Nanobody designs against an Alcaligenaceae molybdenum cofactor guanylyltransferase

The target is a molybdenum cofactor guanylyltransferase from Alcaligenaceae, possibly a single domain of the protein. The binder is a 116-residue nanobody (VHH).

Target sequence: MLAGLSTPLPSLAAVILAGGLGRRMGYQQKGLLSLNQRPLIEHILDKISPYTEHIMISANAAHEQYQAFGYPVVADLAPYQQRGPLAGIYSGITQLAEDIELIQILPCDSPYLPNNLAWLFYQYLESHPDKDLVVAATDDKVHPVIMQCRRRILQPLKTYLDDPAKQNRVMGFIRSCDYGTIQFSNHQQFTNINEPSLLAGYQV

Starting nanobody: QVQLVESGGGLVRTGGSLRLSCAASGSTSNIRYIKWYRQAPGLQREWIATIRRDGKVVYASSVEGRFTGSRENEETVYLYLNNLEPEDTAVYYCEVRLFFSGESYWGQGTQVTVSS

Folding the sequences together gives this model.
């Protein structure tokens, strides 16, 4: 997809999950590590920026380093700190403009995602108005943080996060929603980059 | 390939203002953002602002409220430096970053000197 070819999708925004406090990742900011001389988050930005300029980066550390990519950076809101990816999703959506109706959620560590993923999810939700969200699946698993959701999930998500009996896992919240799945045949496109030998530090 | 020219630097007194410009030429259709950096003598280059294609600007905390970026068109941006202090003395550079390839191009810089 060339940058000069614009096919934006109306009322779509994105929240990119760039990571938590860094403890589980050895205090490294995975989104800032380089693959093929490009930071991981930039690979994700290439996948979504043809469809929307309304992009939010969810990060709890390295705020200015993420900010240098030109998008707002949001940390987890105080009541939901340390509640995992759901906190980032909630906090990101709350900061989006009121005319945003659909939100693409993406991890920062899946640089090979299909170029048309956001478009496919958008078309699915346009044709299934009763669904709250759609999530990616491959033959081997569901990929919960690769989903597109309606803004209307915000209040149910808040209620879920406010309930101390609920687990922090994204799939737990998804199961409480009316959700669909889109099956992708090439599971390698959904590979998370977890091998340090493929990564190098990125300097902003 | 992209070529960048910064201009508008100079000598100003404390409290003064300058407008810097950065003009890109060449193969400019794939520009992702135009960023401003500065480098004071003996220090590392510091990111100060990123100007998006849609004209929105994100600032480093060190300059927020005093510096204002704007986009004239896809190839030309400005950086307005207000309430300048001697600590703002530096060579100011712009960087263009391209979509997909991730290639970066830098200008030669423009000197800003703030005297007391």
């Amino acid at each position: 997809m060339l940058a000069g070819l614009s096919t934006p999708l109306p009322s779509l925004a994105a929240v990119i999950l760039a990571g938590g406090l860094g403890r589980r990742m050895g205090y490294q900011q995975k989104g800032l590590l380089s693959l093929n001389q490009r930071p991981l988050i930039e690979h994700i930005l290439d996948k979504i920026s043809p469809y929307t300029e309304h992009i939010m980066i969810s990060a709890n550390a390295a705020h200015e380093q993420y900010q240098a990519f030109g998008y707002p950076v949001v940390a987890d809101l105080a009541p939901y700190q340390q509640r995992g990816p759901l906190a980032g999703i909630y906090s990101g959506i709350t900061q989006l403009a009121e005319d945003i109706e659909l939100i693409q959620i993406l991890p920062c560590d899946s640089p090979y995602l299909p170029n048309n993923l956001a478009w496919l999810f958008y078309q699915y939700l346009e044709s299934h108005p009763d669904k709250d969200l759609v999530v990616a699946a491959t033959d081997d698993k569901v990929h919960p943080v690769i989903m597109q959701c309606r803004r209307r999930i915000l209040q149910p998500l808040k209620t879920y996060l406010d309930d101390p009996a609920k687990q922090n896992r994204v799939m737990g919240f998804i199961r409480s929603c009316d959700y669909g799945t889109i099956q992708f045949s090439n599971h390698q496109q959904f590979t998370n980059i977890n091998e340090p030998s493929l990564l190098a530090g990125y300097q902003v | 390939q992209v070529q960048l020219v910064e201009s508008g630097g100079g000598l100003v007194r404390t409290g003064g203002s300058l407008r810097l410009s950065c003009a890109a030429s060449g193969s400019t259709s794939n520009i992702r953002y135009i960023k401003w950096y500065r480098q004071a003598p003996g220090l590392q280059r510091e990111w100060i602002a990123t100007i998006r294609r849609d004209g929105k600007v994100v600032y480093a905390s060190s300059v927020e409220g005093r510096f204002t970026g704007s986009r004239e068109n896809e190839e030309t941006v400005y950086l307005y430096l207000n309430n300048l202090e001697p600590e703002d003395t530096a060579v100011y550079y712009c960087e263009v970053r391209l979509f997909f390839s991730g290639e970066s191009y830098w200008g030669q810089g423009t000197q800003v000197t703030v005297s007391s």

Numbering runs sequentially along each chain. The target site combines helical residues, including E42, D46, E64, Q67, A68 and F69, with loop residues such as R38, E53 and G70 to P72. All structures and binding effects here are model predictions, not experimental findings. Each design modifies the current lead, initially the starting nanobody, and is compared with it.

The first design makes T50A in CDR2 and F99Y in CDR3. T50 hydrogen-bonds to the backbone of target A68 and rests on G70, while F99 grazes target D46 and S49. The predicted effect is strongly negative, and no reliable binding pose emerges. Alanine lacks threonine's hydroxyl, a plausible cost, though F99Y may share responsibility.

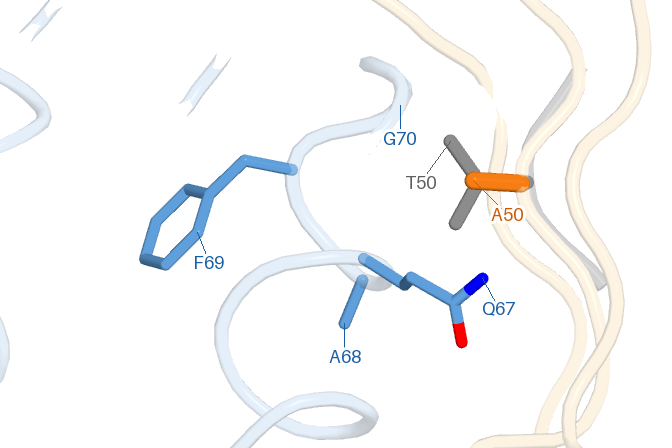
T50A beside target Q67, A68, F69 and G70, with the old side chain in gray, the new one in orange and target residues in blue. Only one of the repeated predictions is pictured each time, with dashes for its possible hydrogen bonds; a bond that most other predictions lack is treated as absent in the text.

Next come R32N in CDR1, R53N in CDR2 and G102D in CDR3. R32 lies against target E42 and forms a salt bridge with D46, binder R53 has no steady partner, and G102 brushes target R38 and E42. The design scores far below the current lead and cannot be placed with confidence. Removing two positive charges and adding a negative one probably suits this acidic site poorly.

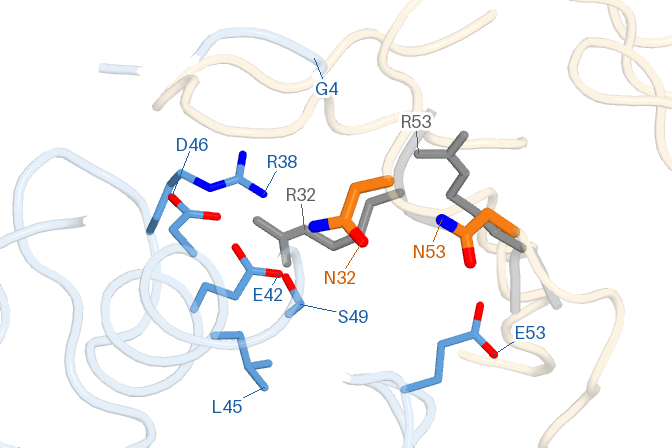
R32N and R53N with target residues including R38, E42, D46 and E53.

V58Q in CDR2 is paired with F100K in CDR3. V58 sits on target Q67 and G70. F100 contacts target L2 and D46, and its backbone hydrogen-bonds to R38 and D46. The pair is expected to enhance affinity and becomes the current lead. Q58 hydrogen-bonds to target Q67 and extends across G70, Y71 and P72, while K100 keeps only the backbone bond to R38. Glutamine's reach and polar tip may explain the gain, although lysine's charge could also help.

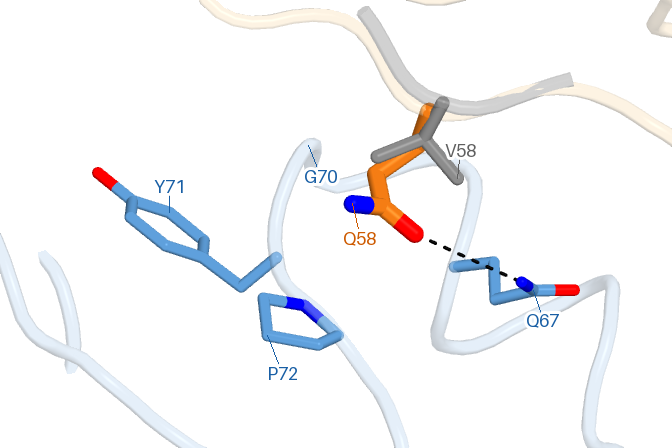
V58Q with target Q67, G70, Y71 and P72.

R53K and Y59H both alter CDR2, where R53 now leans on target M1 and Y59 skims Q67. The predicted effect is neutral, so the lead stays. K53 loses the M1 contact, H59 gains a backbone hydrogen bond to target Q67, and binder Q58 settles against Q67 too. These differences may be minor or may cancel.

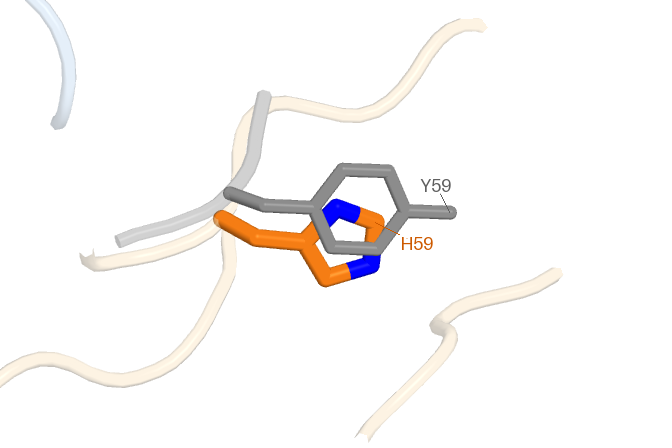
Y59H, with no target residue near enough to be drawn.

Another design combines S29E and R32K in CDR1 with D54N in CDR2. S29 has no lasting contact, R32 engages target E42 and D46 near the like-charged R38, and D54 presses against the like-charged target E53. These changes are expected to reduce affinity and are dropped. N54 hydrogen-bonds to E53, which looks helpful, but K32 keeps the D46 bridge while losing E42. That loss, or the added charge of E29, which touches nothing steadily, may outweigh the new bond.

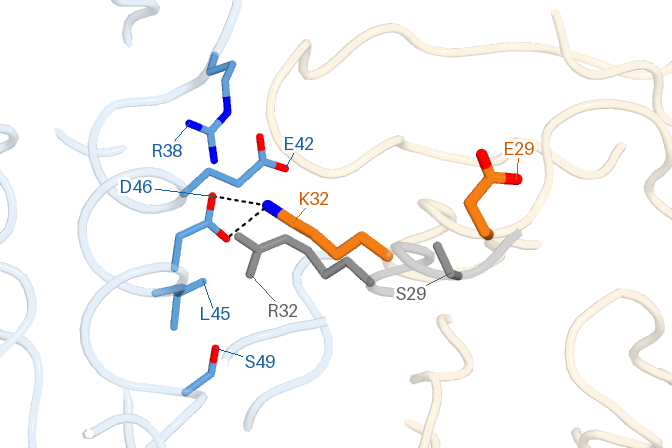
R32K and S29E with target R38, E42, L45, D46 and S49.

Within CDR3, F99R replaces a ring resting on target L2, and G102D adds a side chain at the edge of target R38 and E42. The predicted effect is very negative, with no dependable pose. Arginine is a poor partner for leucine, and aspartate may repel E42 or restrict a loop that relies on glycine's flexibility.

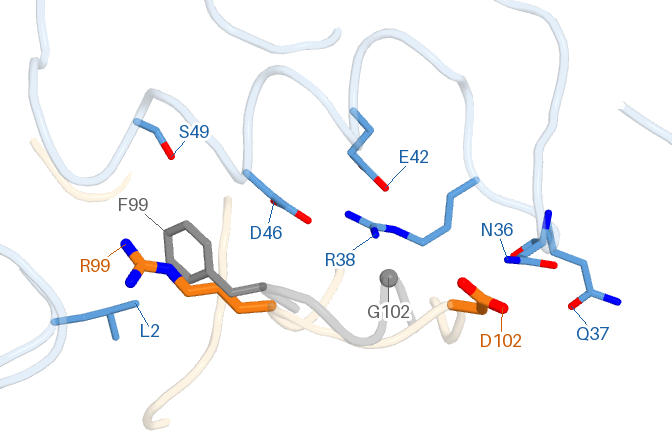
F99R and G102D overlaid on the lead's pose, with target residues including L2, R38, E42 and D46.

R52Y in CDR2 accompanies R97N and F99Y in CDR3. R52 hydrogen-bonds to the backbone of target E53 and G70 and lies along G70 and Y71. R97 forms a salt bridge with target E42, and F99 touches L2. This design scores well below the lead, and its placement is uncertain. Losing two interface arginines together is the likely cause.

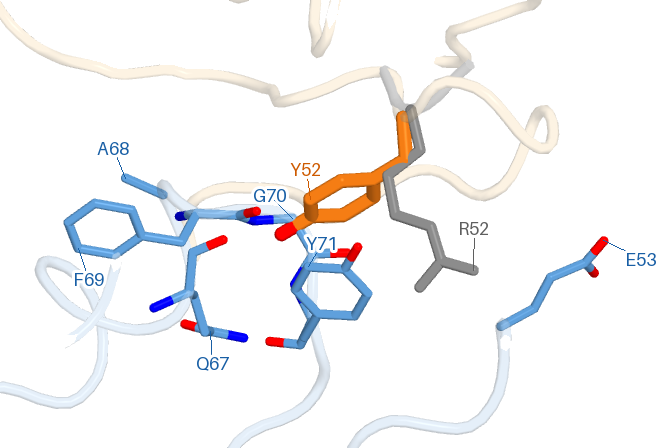
R52Y overlaid on the lead's pose, with target residues including E53, G70 and Y71.

Y33E in CDR1 comes with R97S and S101H in CDR3. Y33 hydrogen-bonds to target E42 and contacts F69, R97 also binds E42, and S101 just reaches target R38. The combination is expected to reduce affinity sharply and yields no convincing pose. Target E42 would lose its positive partner and face another acid, which probably disfavors binding.

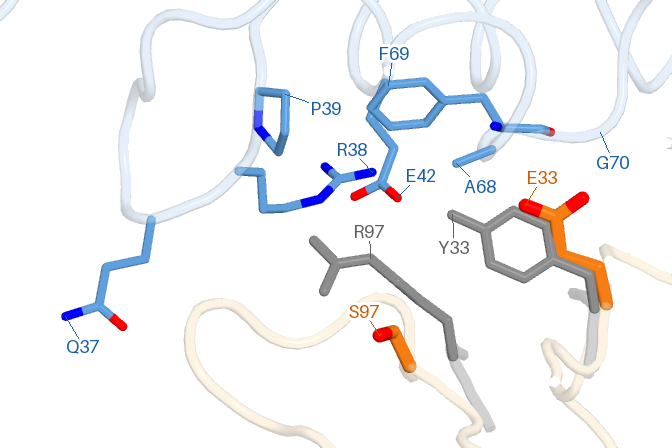
Y33E and R97S overlaid on the lead's pose, with target residues including R38, E42 and F69.

V57T and Q58A in CDR2 are tested with K100F in CDR3. V57 has no stable contact, Q58 spans target Q67 and G70 to P72, and the K100 backbone bonds to target R38. The predicted effect is heavily negative. T57 remains unengaged, A58 only grazes Q67 and G70, and F100 keeps the R38 bond and adds contact with D46. Binder Y33 and T50 also lose their packing on target F69 and A68, respectively. This supports a role for Q58 without separating it from K100.

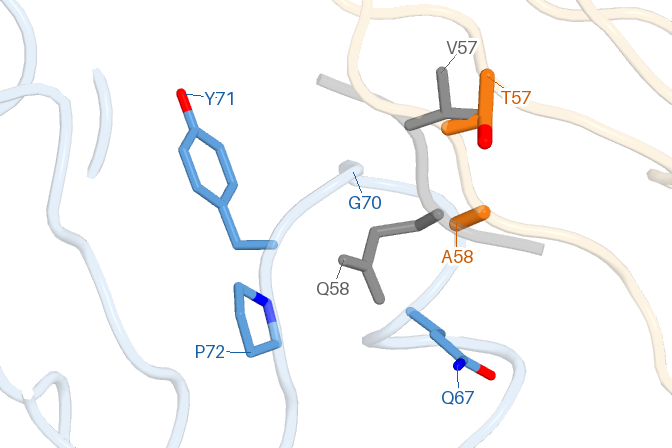
Q58A and V57T with target Q67, G70, Y71 and P72.

The next changes are Y33T in CDR1 and R52I and K56R in CDR2. Y33 meets target E42 and F69, R52 holds the backbone of target E53 and G70, and K56 lightly touches target E53 and H54. The design scores far below the lead, without a trustworthy pose. Isoleucine cannot reproduce arginine's side-chain hydrogen bonds, making R52I a reasonable suspect.

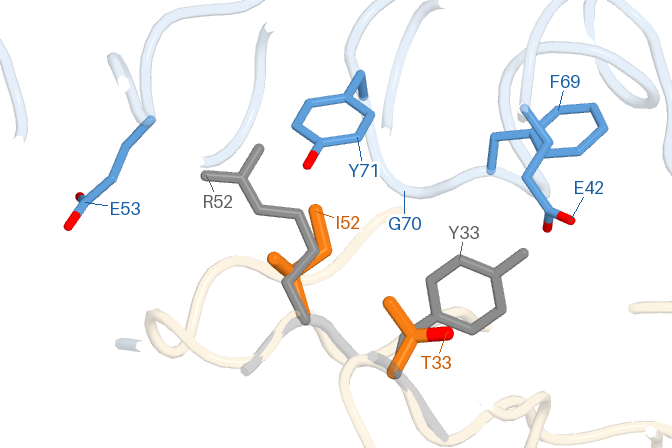
R52I and Y33T overlaid on the lead's pose, with target E42, E53, F69, G70 and Y71.

Y33F, R97G and G102L alter both binder residues that bond to target E42, along with the glycine beside target R38 and E42. A large reduction in affinity is expected, and the model finds no settled pose. The missing R97 salt bridge may matter, as may moving a glycine within CDR3.

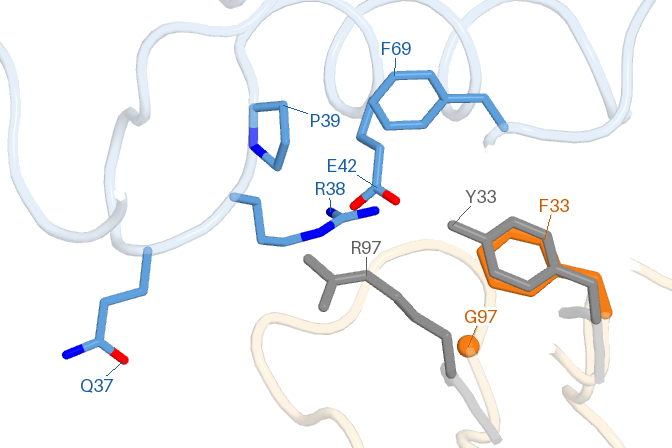
Y33F and R97G with target Q37, R38, P39, E42 and F69.

Y33I and I34M in CDR1 join L98F in CDR3. Y33 contacts target E42 and F69, whereas I34 and L98 have no regular target partner. The predicted effect is positive, and all three changes enter the current lead. I33 only brushes target A68 and F69, M34 and F98 remain out of contact, and binder R97 loses its packing on E42 but keeps the salt bridge. The contacts do not explain the gain, though they suggest the tyrosine's hydrogen bond is dispensable.

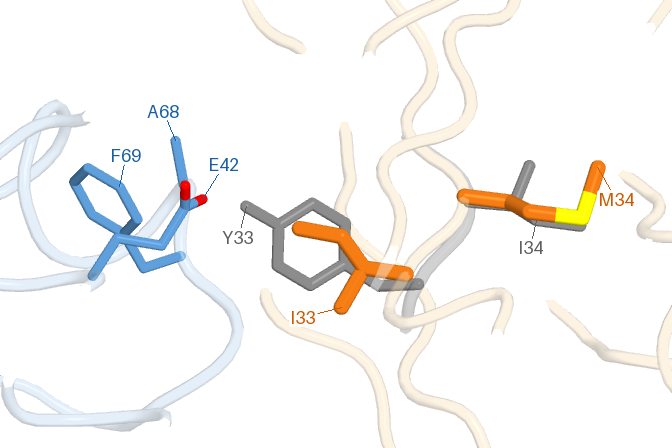
Y33I and I34M with target E42, A68 and F69.

I33L, D54Y and R97K touch one CDR each. I33 grazes target A68 and F69, D54 abuts target E53, and R97 bridges to target E42 close to R38. This design scores far below the new lead. L33 skims only F69, Y54 rests on E53 without the charge conflict, K97 keeps the salt bridge, and binder S101 gains a backbone bond to R38. Nothing in these contacts accounts for so large a drop.

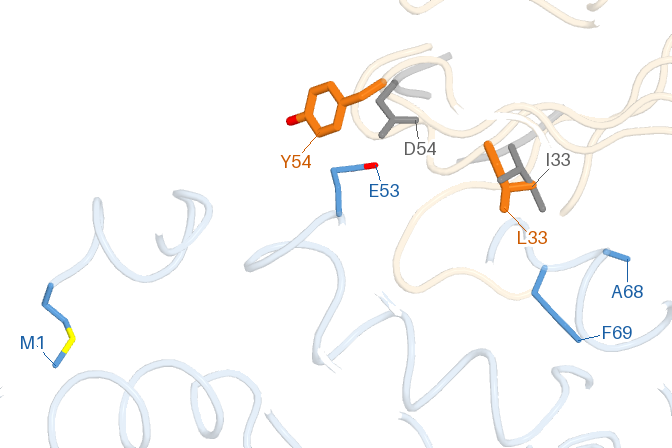
D54Y and I33L with target M1, E53, A68 and F69.

N30G and K35V both fall in CDR1. N30 makes no persistent contact, and K35 lies against target A68. The pair is expected to enhance affinity greatly and becomes the current lead. G30 stays clear of the target and V35 hardly reaches A68, but binder R32 gains a hydrogen bond to the backbone of target F69, and the S101 backbone bonds to target R38. Glycine's flexibility, or removing a long charged side chain from beside A68, may let the loops seat better.

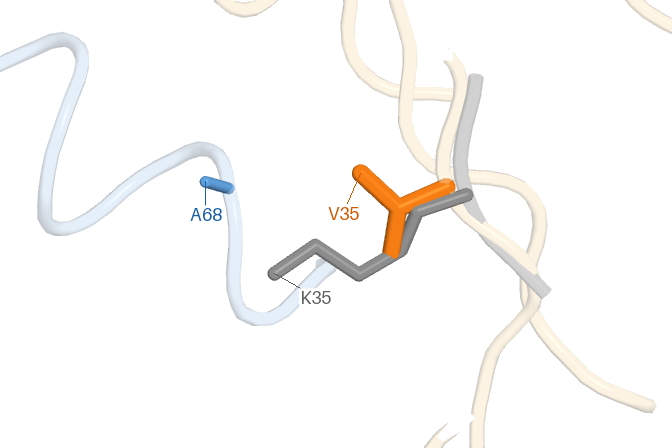
K35V beside target A68.

R32V, D54Y and K100Y again span the CDRs. R32 now forms a salt bridge with target E42 alongside its F69 bond, D54 touches target E53, and the K100 backbone bonds to target D46. The predicted effect is severely negative, with no credible pose. Valine can make neither of the arginine's polar contacts, and two positive charges disappear near the target's acids, so both losses may contribute.

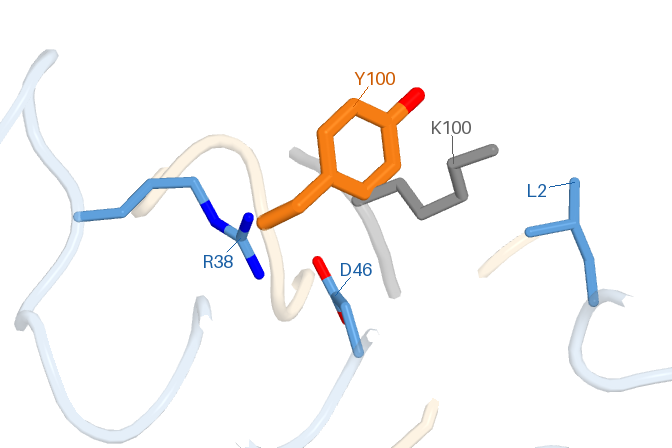
K100Y overlaid on the lead's pose, with target L2, R38 and D46.

R52E in CDR2 is combined with G102K in CDR3. R52 bonds to the backbone of target E53 and covers G70 and Y71, while G102 borders target Q37 and R38. The design scores far below the lead, and its pose is unresolved. Each change may create repulsion, glutamate near target E53 and lysine near target R38.

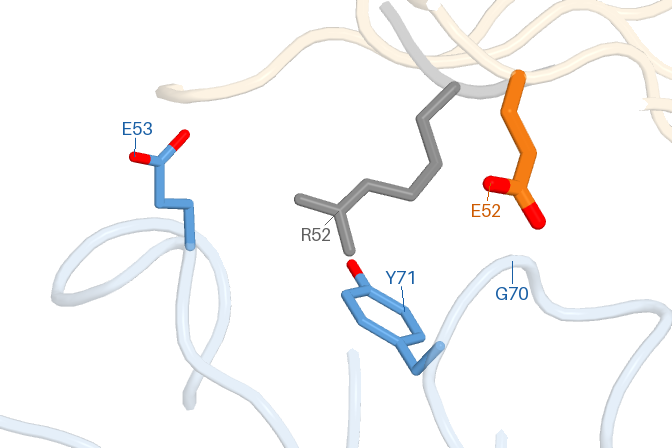
R52E with target E53, G70 and Y71.

The best design overall carries N30G, Y33I, I34M, K35V, V58Q, L98F and F100K. It scores far above the starting nanobody, and its interface is predicted with confidence.

Final nanobody: QVQLVESGGGLVRTGGSLRLSCAASGSTSGIRIMVWYRQAPGLQREWIATIRRDGKVQYASSVEGRFTGSRENEETVYLYLNNLEPEDTAVYYCEVRFFKSGESYWGQGTQVTVSS

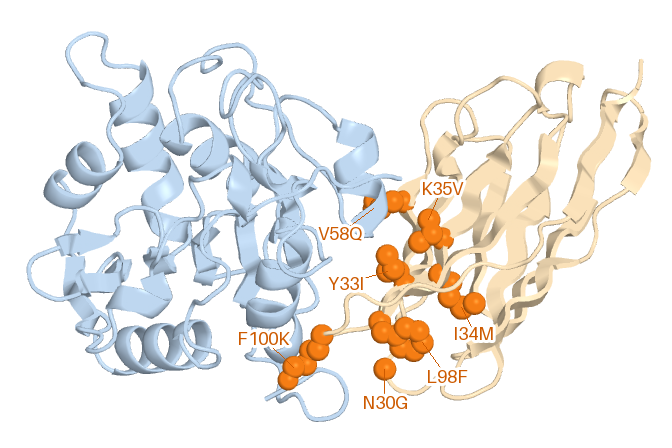
The whole final complex, with the target in pale blue, the binder in pale orange and side chains differing from the start as orange spheres.

The predictions favor a binder that meets target E42 with two arginines, R32 and R97, and covers the stretch from target Q67 to P72 with side chains that both pack and hydrogen-bond. There, binder T50 bonds to the backbone of A68, R52 lies over G70 and Y71 while bonding to the backbone of E53, and Q58 bonds to Q67 and reaches P72. In the framework, W47 covers target E64, Q67 and A68, and S61 bonds to E64, though neither was varied. Binder K100 and S101 hold target D46 and R38 through backbone bonds.

Near target A68 and F69, the favored designs use the branched, nonpolar I33 and V35, accompanied by G30, M34 and F98 away from the contact surface. The predictions argue against replacing the arginines at binder positions 32, 52 and 97, shortening T50 or Q58, or putting acids near target E42. Designs that replace F99 or G102 also score far below their leads, and no design that relieves the charge conflict between binder D54 and target E53 scores higher. Every design changes several residues at once, so these preferences are firmer for the combinations than for any single position.